# Editing an antibody against a ribonuclease R winged-helix domain

The binder, an antibody Fv, covers a surface of strands and adjoining loops, bordered by a helix, on a ribonuclease R winged-helix domain-containing protein from the DPANN group. Here hydrophobic side chains lie beside an arginine and exposed backbone. All structures and binding changes described are computed, not measured in the lab.

Target sequence: MIKEADNLRKNILKIIQKNANPISTQDISTELQKPWHSIQTRCLRLQIENKITGFRVGRINLWQAK

Starting binder: VH: QVQLVQSGAEVKKPGASVKVSCKASGYTFTKYAISWVRQAPGQGIEWMGWILTDSGDTNYAQKVQGRVTMTTDRSTSTAYMDLRSLRSDDTAVYYCARTEYSYEGGLLEMGGMDVWGQGTTVTVSS VL: DVVMTQSPLSLPVTLGQPASISCRSSQSLPDEILRQILNWFQQRPGQSPRRLIYKASNRASGVPDRFSGSGSGTDFTLKISRVEAEDVGFYYCMQNLPKDPTFGGGTKVEIK

Folding the sequences together gives this model.
């Protein structure tokens, strides 16, 4: 669980960095088959660390590389 | 009434800088962002960046990244766009536009450009 | 980058007749995001742009009801039900992603 959480952070960042366009928390959750909240929490931490930028469009949270 | 009034036309040589002002009135300046776009003669519209007037946070188009600085002066409700190292292809009409924004769950949501300034013609020629 | 392609580039119309302008995105974005960020602007000769439509189909304040927007996915349309002389000018679509908003190339509407 703790080790999987560390790997999940790396995989989230890789997916975001590979995409030319913003990708949603839901799409990352679907691609990695991990819970939405697990993805969202890590994306927020990555944003605080200045590794990604997050935006909201309506009810959708979007992430993209810095 | 909501209004954005821009500074007057500028003629510059390549390599110089230009600073365009955009004075807002008729609304609470810090509740909206200011976006900057430009339009070359006979051409379409190109987005240059936006600035959040409350925090000073900016986001610049990649094409002008490194050459542009956007700032605000809250005491005068004025936004500024400073474009450096001018080239002939920077010749355009530059517009500021009031842009809605909010934060939801710590994430920025940008809205539309609902009020536009009158435009500032910048001519860059040898 | 999300490229917005308009067609036609030039649209001669007869007064009182309908006009239709197309805007297509180069890429699909998740969860109908393009519809929520799709704007239309009008630029009359010698004037600043003004917003006509936001969120693909909502008219901005003061915009006549002869203007309507529609579309979803990657394909969007601006319609003018009965063109008037004051509708001459350029029309632009825009996708408004916070990082890199992009405009379509524009459509010139003129009376033939």
């Amino acid at each position: 669980m703790i080790k999987e959480a560390d790997n999940l952070r790396k995989n989230i960042l890789k997916i975001i960095q590979k995409n030319a366009n913003p990708i949603s928390t839901q799409d990352i959750s679907t691609e990695l088959q991990k819970p939405w909240h697990s993805i969202q929490t890590r994306c927020l931490r990555l944003q605080i660390e200045n590794k990604i930028t997050g935006f909201r469009v309506g009810r959708i949270n979007l992430w993209q590389a810095k | 009434q909501v209004q954005l009034v821009q500074s007057g036309a500028e003629v510059k040589k390549p390599g110089a800088s230009v600073k365009v002002s955009c004075k807002a009135s008729g609304y609470t300046f810090t509740k909206y962002a200011i976006s900057w776009v430009r339009q070359a003669p006979g051409q379409g519209i190109e987005w240059m960046g936006w600035i959040l007037t409350d925090s000073g946070d900016t986001n610049y188009a990649q094409k002008v990244q490194g050459r542009v600085t956007m700032t605000t002066d809250r005491s005068t409700s004025t936004a500024y766009m400073d474009l450096r190292s001018l080239r002939s292809d920077d010749t355009a009409v530059y517009y500021c536009a009031r842009t809605e924004y909010s934060y939801e769950g710590g994430l920025l949501e940008m809205g539309g450009m609902d009020v536009w300034g009158q435009g500032t013609t910048v001519t860059v020629s040898s | 980058d999300v490229v917005m392609t308009q067609s036609p580039l030039s649209l001669p119309v007869t007064l009182g007749q309908p006009a239709s302008i197309s805007c297509r995105s180069s890429q699909s974005l998740p969860d109908e995001i393009l519809r929520q960020i799709l704007n239309w602007f009008q630029q009359r000769p010698g004037q600043s742009p003004r917003r006509l439509i936001y969120k693909a189909s909502n008219r901005a304040s003061g915009v006549p009801d002869r203007f309507s927007g529609s579309g979803s996915g990657t394909d969007f349309t601006l319609k003018i039900s009965r063109v008037e002389a004051e509708d001459v000018g350029f029309y632009y679509c825009m996708q408004n992603l916070p990082k890199d908003p992009t405009f379509g190339g524009g459509t010139k509407v003129e009376i033939k």

The prefixes H: and L: mark the binder's heavy and light chains, and unprefixed residues belong to the target. Numbering is sequential along each chain. The starting binder serves as the current lead until a variant beats it.

Trial 1. Serine goes in place of H:Gly105, which grazes Leu44; lysine in place of L:Leu29, which rests on Asn21; and arginine in place of L:Ile37, which meets Val57. The predicted effect on binding is strongly unfavorable, and the edits are dropped. No reliable binding arrangement emerges. Putting charges where hydrophobic side chains made contact may be costly, but no single edit can be blamed.

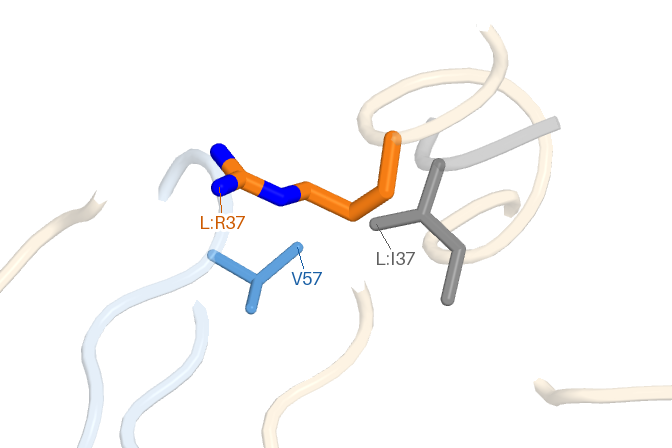
Arginine in place of L:Ile37 near Val57, with the old side chain gray, the new one orange and the target blue. These views use one predicted model apiece and draw its polar contacts as dashes; only those that persist from model to model count as bonds in the text.

Trial 2. Asparagine goes in place of H:Leu107, a CDR-H3 residue nestled against Gly54, Phe55, Asn61 and Trp63. Tyrosines replace L:Pro30, which skims Pro22, Asp27 and Leu62, and L:Pro98, which lies on Phe55. Carrying these edits, the binder is expected to attach far less firmly, so none is kept. Its placement becomes uncertain. A polar amide may suit the aromatic patch poorly, and losing two prolines may loosen the light-chain loops.

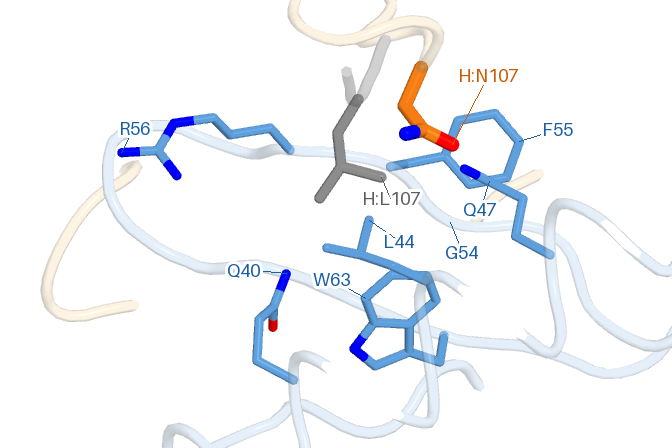
Asparagine in place of H:Leu107, overlaid on the earlier pose, with Gly54, Phe55 and Trp63.

Trial 3. Tyrosine goes in place of H:Leu107 at the Phe55 and Trp63 patch, and isoleucine in place of L:Leu97, which brushes Pro22. The variant is predicted to perform far worse than the current lead and is discarded. It has no dependable pose, so contacts cannot show which edit is responsible.

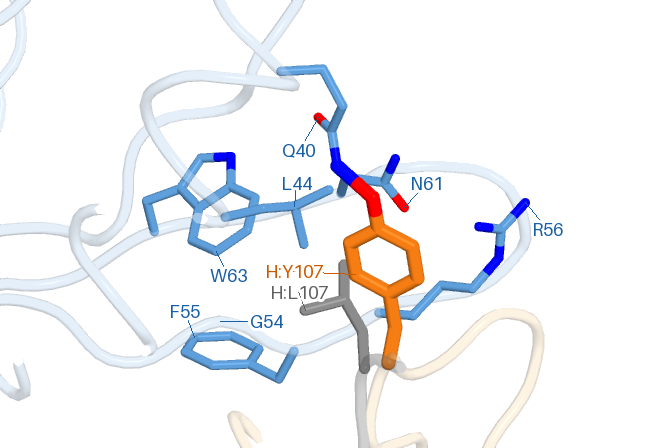
Tyrosine in place of H:Leu107, with Phe55, Asn61 and Trp63.

Trial 4. Tyrosine in place of H:Leu107, on the same patch, is now the only edit. Its computed effect on binding is strongly unfavorable, and leucine stays. The pose is again unresolved. Tyrosine alone is thus enough to cause a large loss, perhaps because its rigid, hydroxyl-tipped ring cannot fit where leucine does.

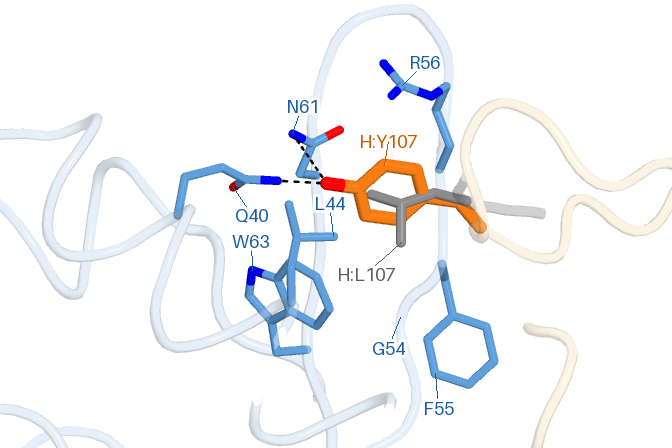
Tyrosine in place of H:Leu107, with Leu44, Gly54, Phe55 and Trp63.

Trial 5. Threonine goes in place of H:Leu107, beside Phe55 and Trp63, and valine in place of L:Ile37, beside Val57. With both, the binder is predicted to hold far less firmly, and neither is retained. No trustworthy pose results. Both side chains are shorter and plausibly cover less hydrophobic surface, though their effects cannot be separated.

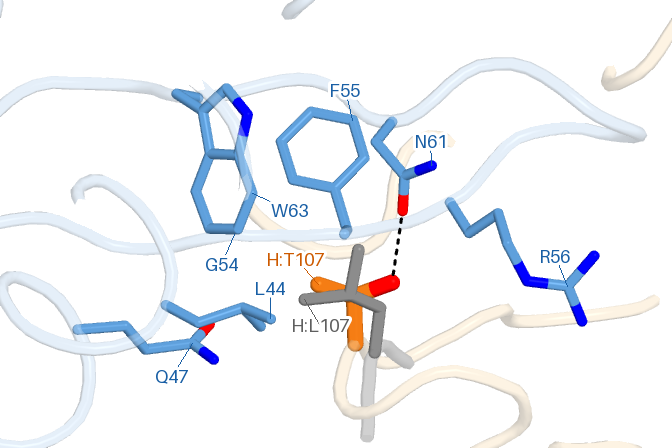
Threonine in place of H:Leu107, with Gly54, Phe55, Asn61 and Trp63.

Trial 6. In CDR-L1, valine goes in place of L:Ile33, which touches Val57, Ile60 and Leu62, and glutamate in place of L:Gln36, which touches Val57. The variant is predicted to outperform the current lead and takes over. L:Val33 keeps the same partners, while L:Glu36 reaches Gly58 as well as Val57. The smaller valine may settle more easily into this hydrophobic cluster, but either edit could account for the gain.

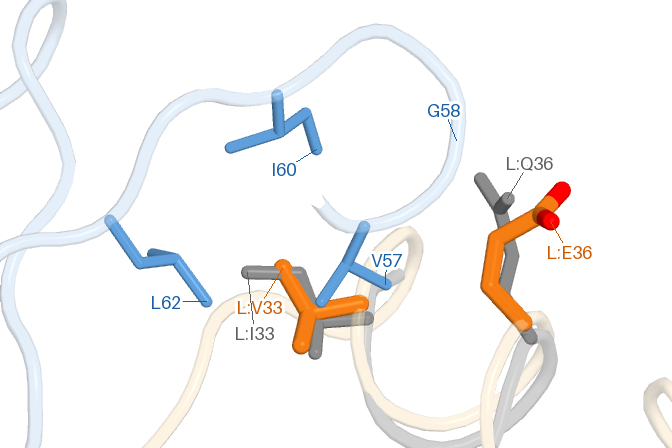
Valine in place of L:Ile33 and glutamate in place of L:Gln36, with Val57, Gly58, Ile60 and Leu62.

Trial 7. Glutamine returns in place of L:Glu36, which lies against Val57 and Gly58. The predicted effect on binding is about neutral, so glutamate remains. Glutamine meets only Val57. Neither the charge nor the Gly58 contact seems important, which points to L:Val33 as the source of the preceding gain.

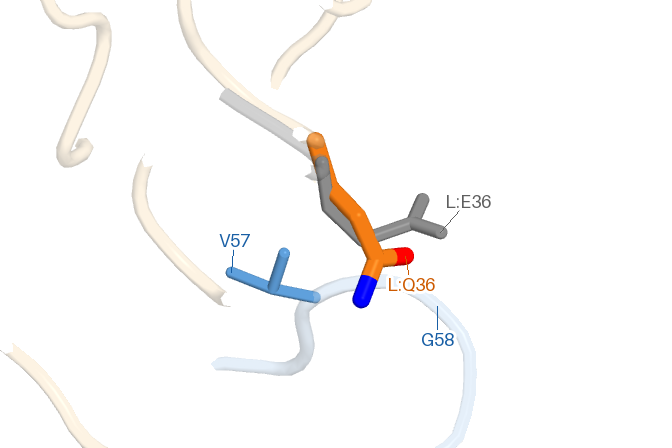
Glutamine in place of L:Glu36, with Val57 and Gly58.

Trial 8. Phenylalanine goes in place of H:Leu107, which contacts Gly54, Phe55, Asn61 and Trp63. Carrying it, the binder is expected to attach much less firmly, and the edit is dropped. The ring keeps those partners and adds Leu44, but H:Glu109 loses its hydrogen bond to the Gly58 backbone. Since phenylalanine lacks tyrosine's hydroxyl, ring size or shape is their likely shared problem.

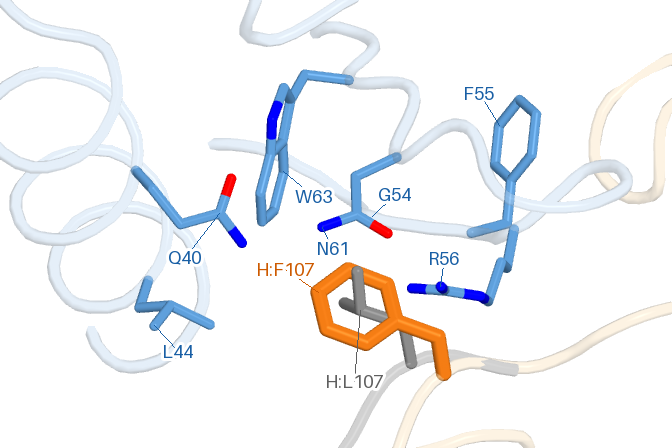
Phenylalanine in place of H:Leu107, with Leu44, Phe55, Asn61 and Trp63.

Trial 9. In CDR-L3, tyrosine goes in place of L:Lys99, which leans on Gln64 and hydrogen-bonds to the Ala65 backbone. The modelled variant performs better than the current lead and replaces it. Tyrosine lies against Thr53 and Phe55 instead, and the L:Ser28 backbone gains a hydrogen bond to Asn21. Packing a ring on this strand probably repays more than lysine's polar contact, for which water competes.

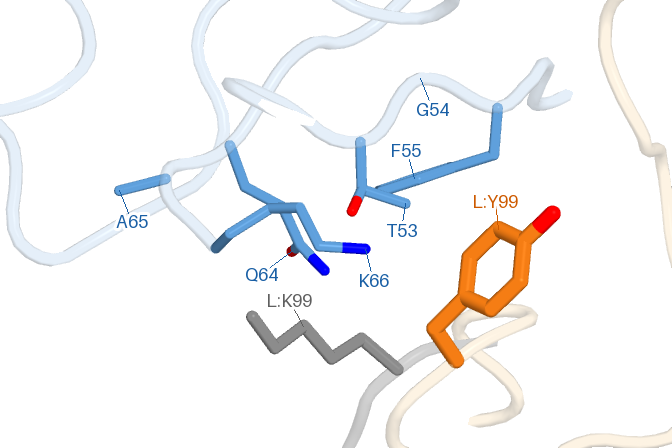
Tyrosine in place of L:Lys99, with Thr53, Phe55, Gln64 and Ala65.

Trial 10. Glutamate goes in place of L:Asp31, which now only grazes Ile60. The computed effect on binding is essentially nil, and aspartate stays. Glutamate finds no lasting contact, and the bond from L:Ser28 to Asn21 disappears, suggesting that this bond contributes little.

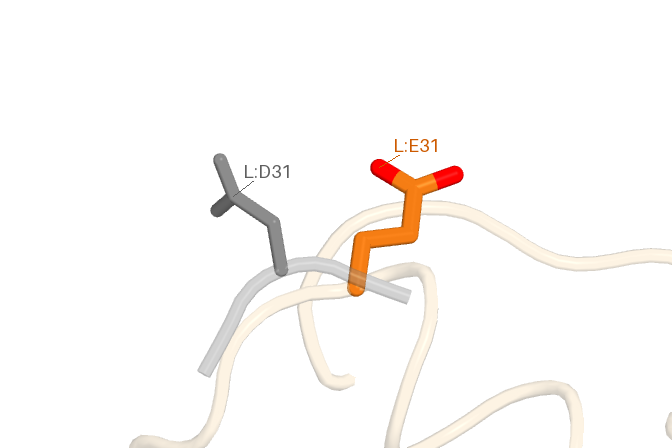
Glutamate in place of L:Asp31, with the old binder overlaid on the new pose and no target residue near enough to draw.

Trial 11. Alanine goes in place of H:Leu107, which spans Gly54, Phe55, Asn61 and Trp63. The binder is predicted to grip far less firmly, so leucine is retained. Alanine reaches only Phe55, the binder shifts, H:Glu104 leaves Arg56, and L:Ser28 loses its bond to Asn21. With both a methyl group and aromatic rings faring poorly, this site appears to need a close match in size and shape.

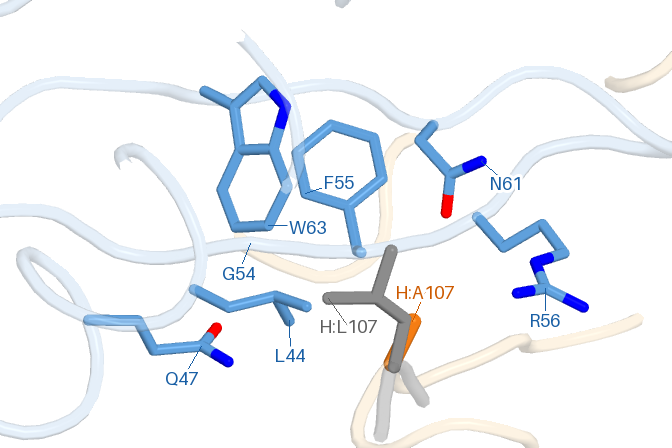
Alanine in place of H:Leu107, with Phe55, Arg56, Asn61 and Trp63.

Trial 12. Phenylalanine goes in place of L:Val33, which sits among Val57, Ile60 and Leu62. The variant is predicted to perform worse than the current lead and is set aside. The ring touches Val57 and Leu62 but misses Ile60, and the L:Ser28 bond to Asn21 is lost. Together with valine's apparent advantage over isoleucine, this suggests that the cluster prefers a compact side chain.

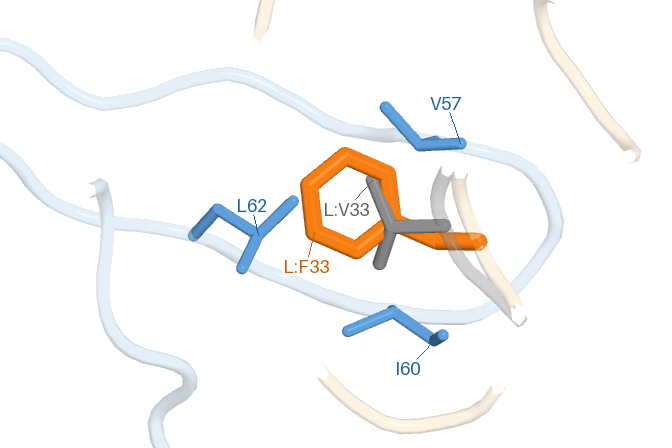
Phenylalanine in place of L:Val33, with Val57, Ile60 and Leu62.

Trial 13. Serine goes in place of H:Thr99 in CDR-H3, glutamine in place of L:Leu34 in CDR-L1, and asparagine in place of L:Asp100 in CDR-L3. None of the old residues consistently touches the target. The predicted effect on binding is favorable, and all three edits enter the current lead. The new residues make no lasting contact either, although L:Glu36 regains a contact with Gly58 that had lapsed. The contacts do not explain the gain; an indirect effect on loop shape is possible.

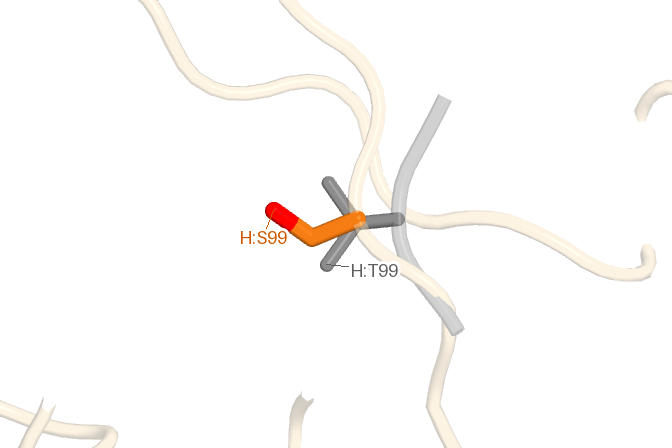
Serine in place of H:Thr99, with no target residue close enough to show.

Trial 14. Glutamate again goes in place of L:Asp31, which by now has no stable target contact. The binder is expected to attach about as firmly, and the edit is not kept. Glutamate also finds no partner, so the length of this acidic side chain seems to matter little.

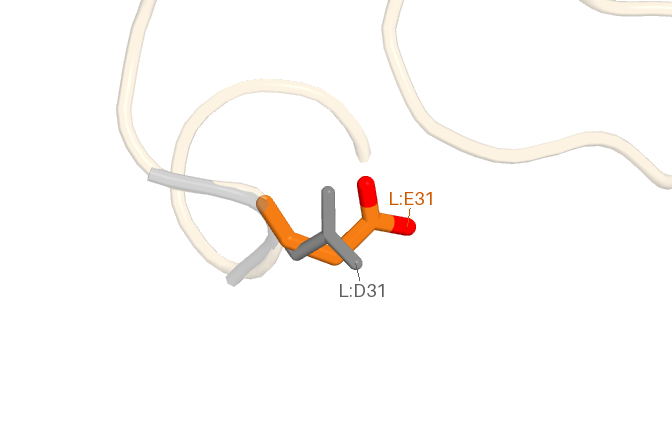
Glutamate in place of L:Asp31, with no target residue in drawing range.

Trial 15. Isoleucine goes in place of H:Leu108, whose backbone hydrogen-bonds to that of Arg56, and glycine in place of L:Tyr99, which covers Thr53 and Phe55. The modelled variant performs far worse than the current lead and is discarded. H:Ile108 keeps the backbone bond, adds another to Gly54 and touches Phe55, while the L:Gly99 backbone bonds to Gln64. Elsewhere, H:Trp50 meets Phe55, H:Asn59 bonds to Gln64 and L:Pro98 reaches Val57, but H:Glu109 parts from Arg56, L:Val33 from Leu62 and L:Glu36 from Gly58. New contacts therefore do not guarantee improvement. Losing the tyrosine ring is a plausible cause, though neither edit is tested alone.

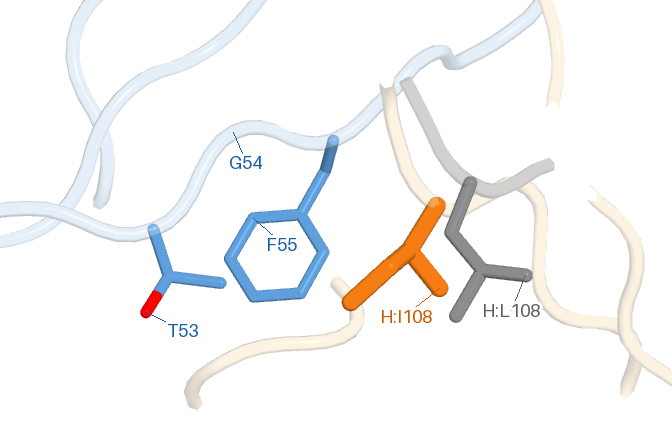
Isoleucine in place of H:Leu108, with Thr53, Gly54 and Phe55.

The best design overall comes from trial 13 and is predicted to bind far better than the starting binder, with a confidently modelled interface. It carries H:Ser99, L:Val33, L:Gln34, L:Glu36, L:Tyr99 and L:Asn100.

Final binder: VH: QVQLVQSGAEVKKPGASVKVSCKASGYTFTKYAISWVRQAPGQGIEWMGWILTDSGDTNYAQKVQGRVTMTTDRSTSTAYMDLRSLRSDDTAVYYCARSEYSYEGGLLEMGGMDVWGQGTTVTVSS VL: DVVMTQSPLSLPVTLGQPASISCRSSQSLPDEVQREILNWFQQRPGQSPRRLIYKASNRASGVPDRFSGSGSGTDFTLKISRVEAEDVGFYYCMQNLPYNPTFGGGTKVEIK

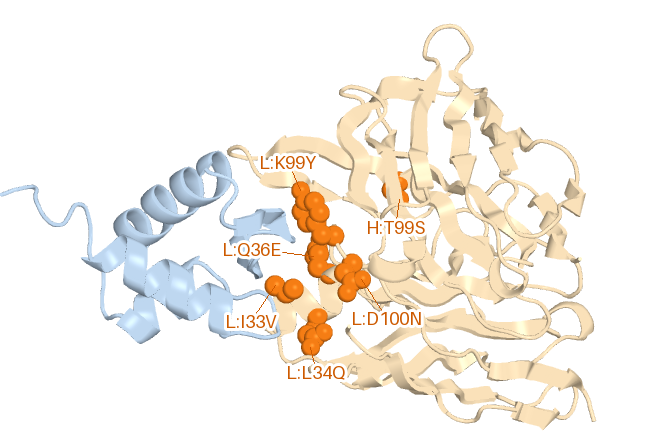
The final complex, with the target pale blue, the binder pale orange and side chains that differ from the start as orange spheres.

Against this target, the predictions favor closely fitted hydrophobic contacts along the strands. H:Leu107 supplies a medium-sized aliphatic side chain against Gly54, Phe55, Asn61 and Trp63. Compact L:Val33 suits Val57, Ile60 and Leu62, and aromatic L:Tyr99, lying on Thr53 and Phe55, is preferred to lysine. The best design also keeps H:Leu108 paired with the Arg56 backbone, H:Glu104 and H:Glu109 against Arg56, L:Ile37 on Val57 and L:Pro98 on Phe55, though their individual worth is untested. Conservative swaps at L:Asp31 and L:Glu36 appear to be tolerated. The predictions argue against aromatic rings or alanine in place of H:Leu107, and against phenylalanine in place of L:Val33. Less certainly, because the edits come in groups, they also disfavor small polar replacements for H:Leu107, positive charges in place of L:Leu29 and L:Ile37, and glycine in place of L:Tyr99.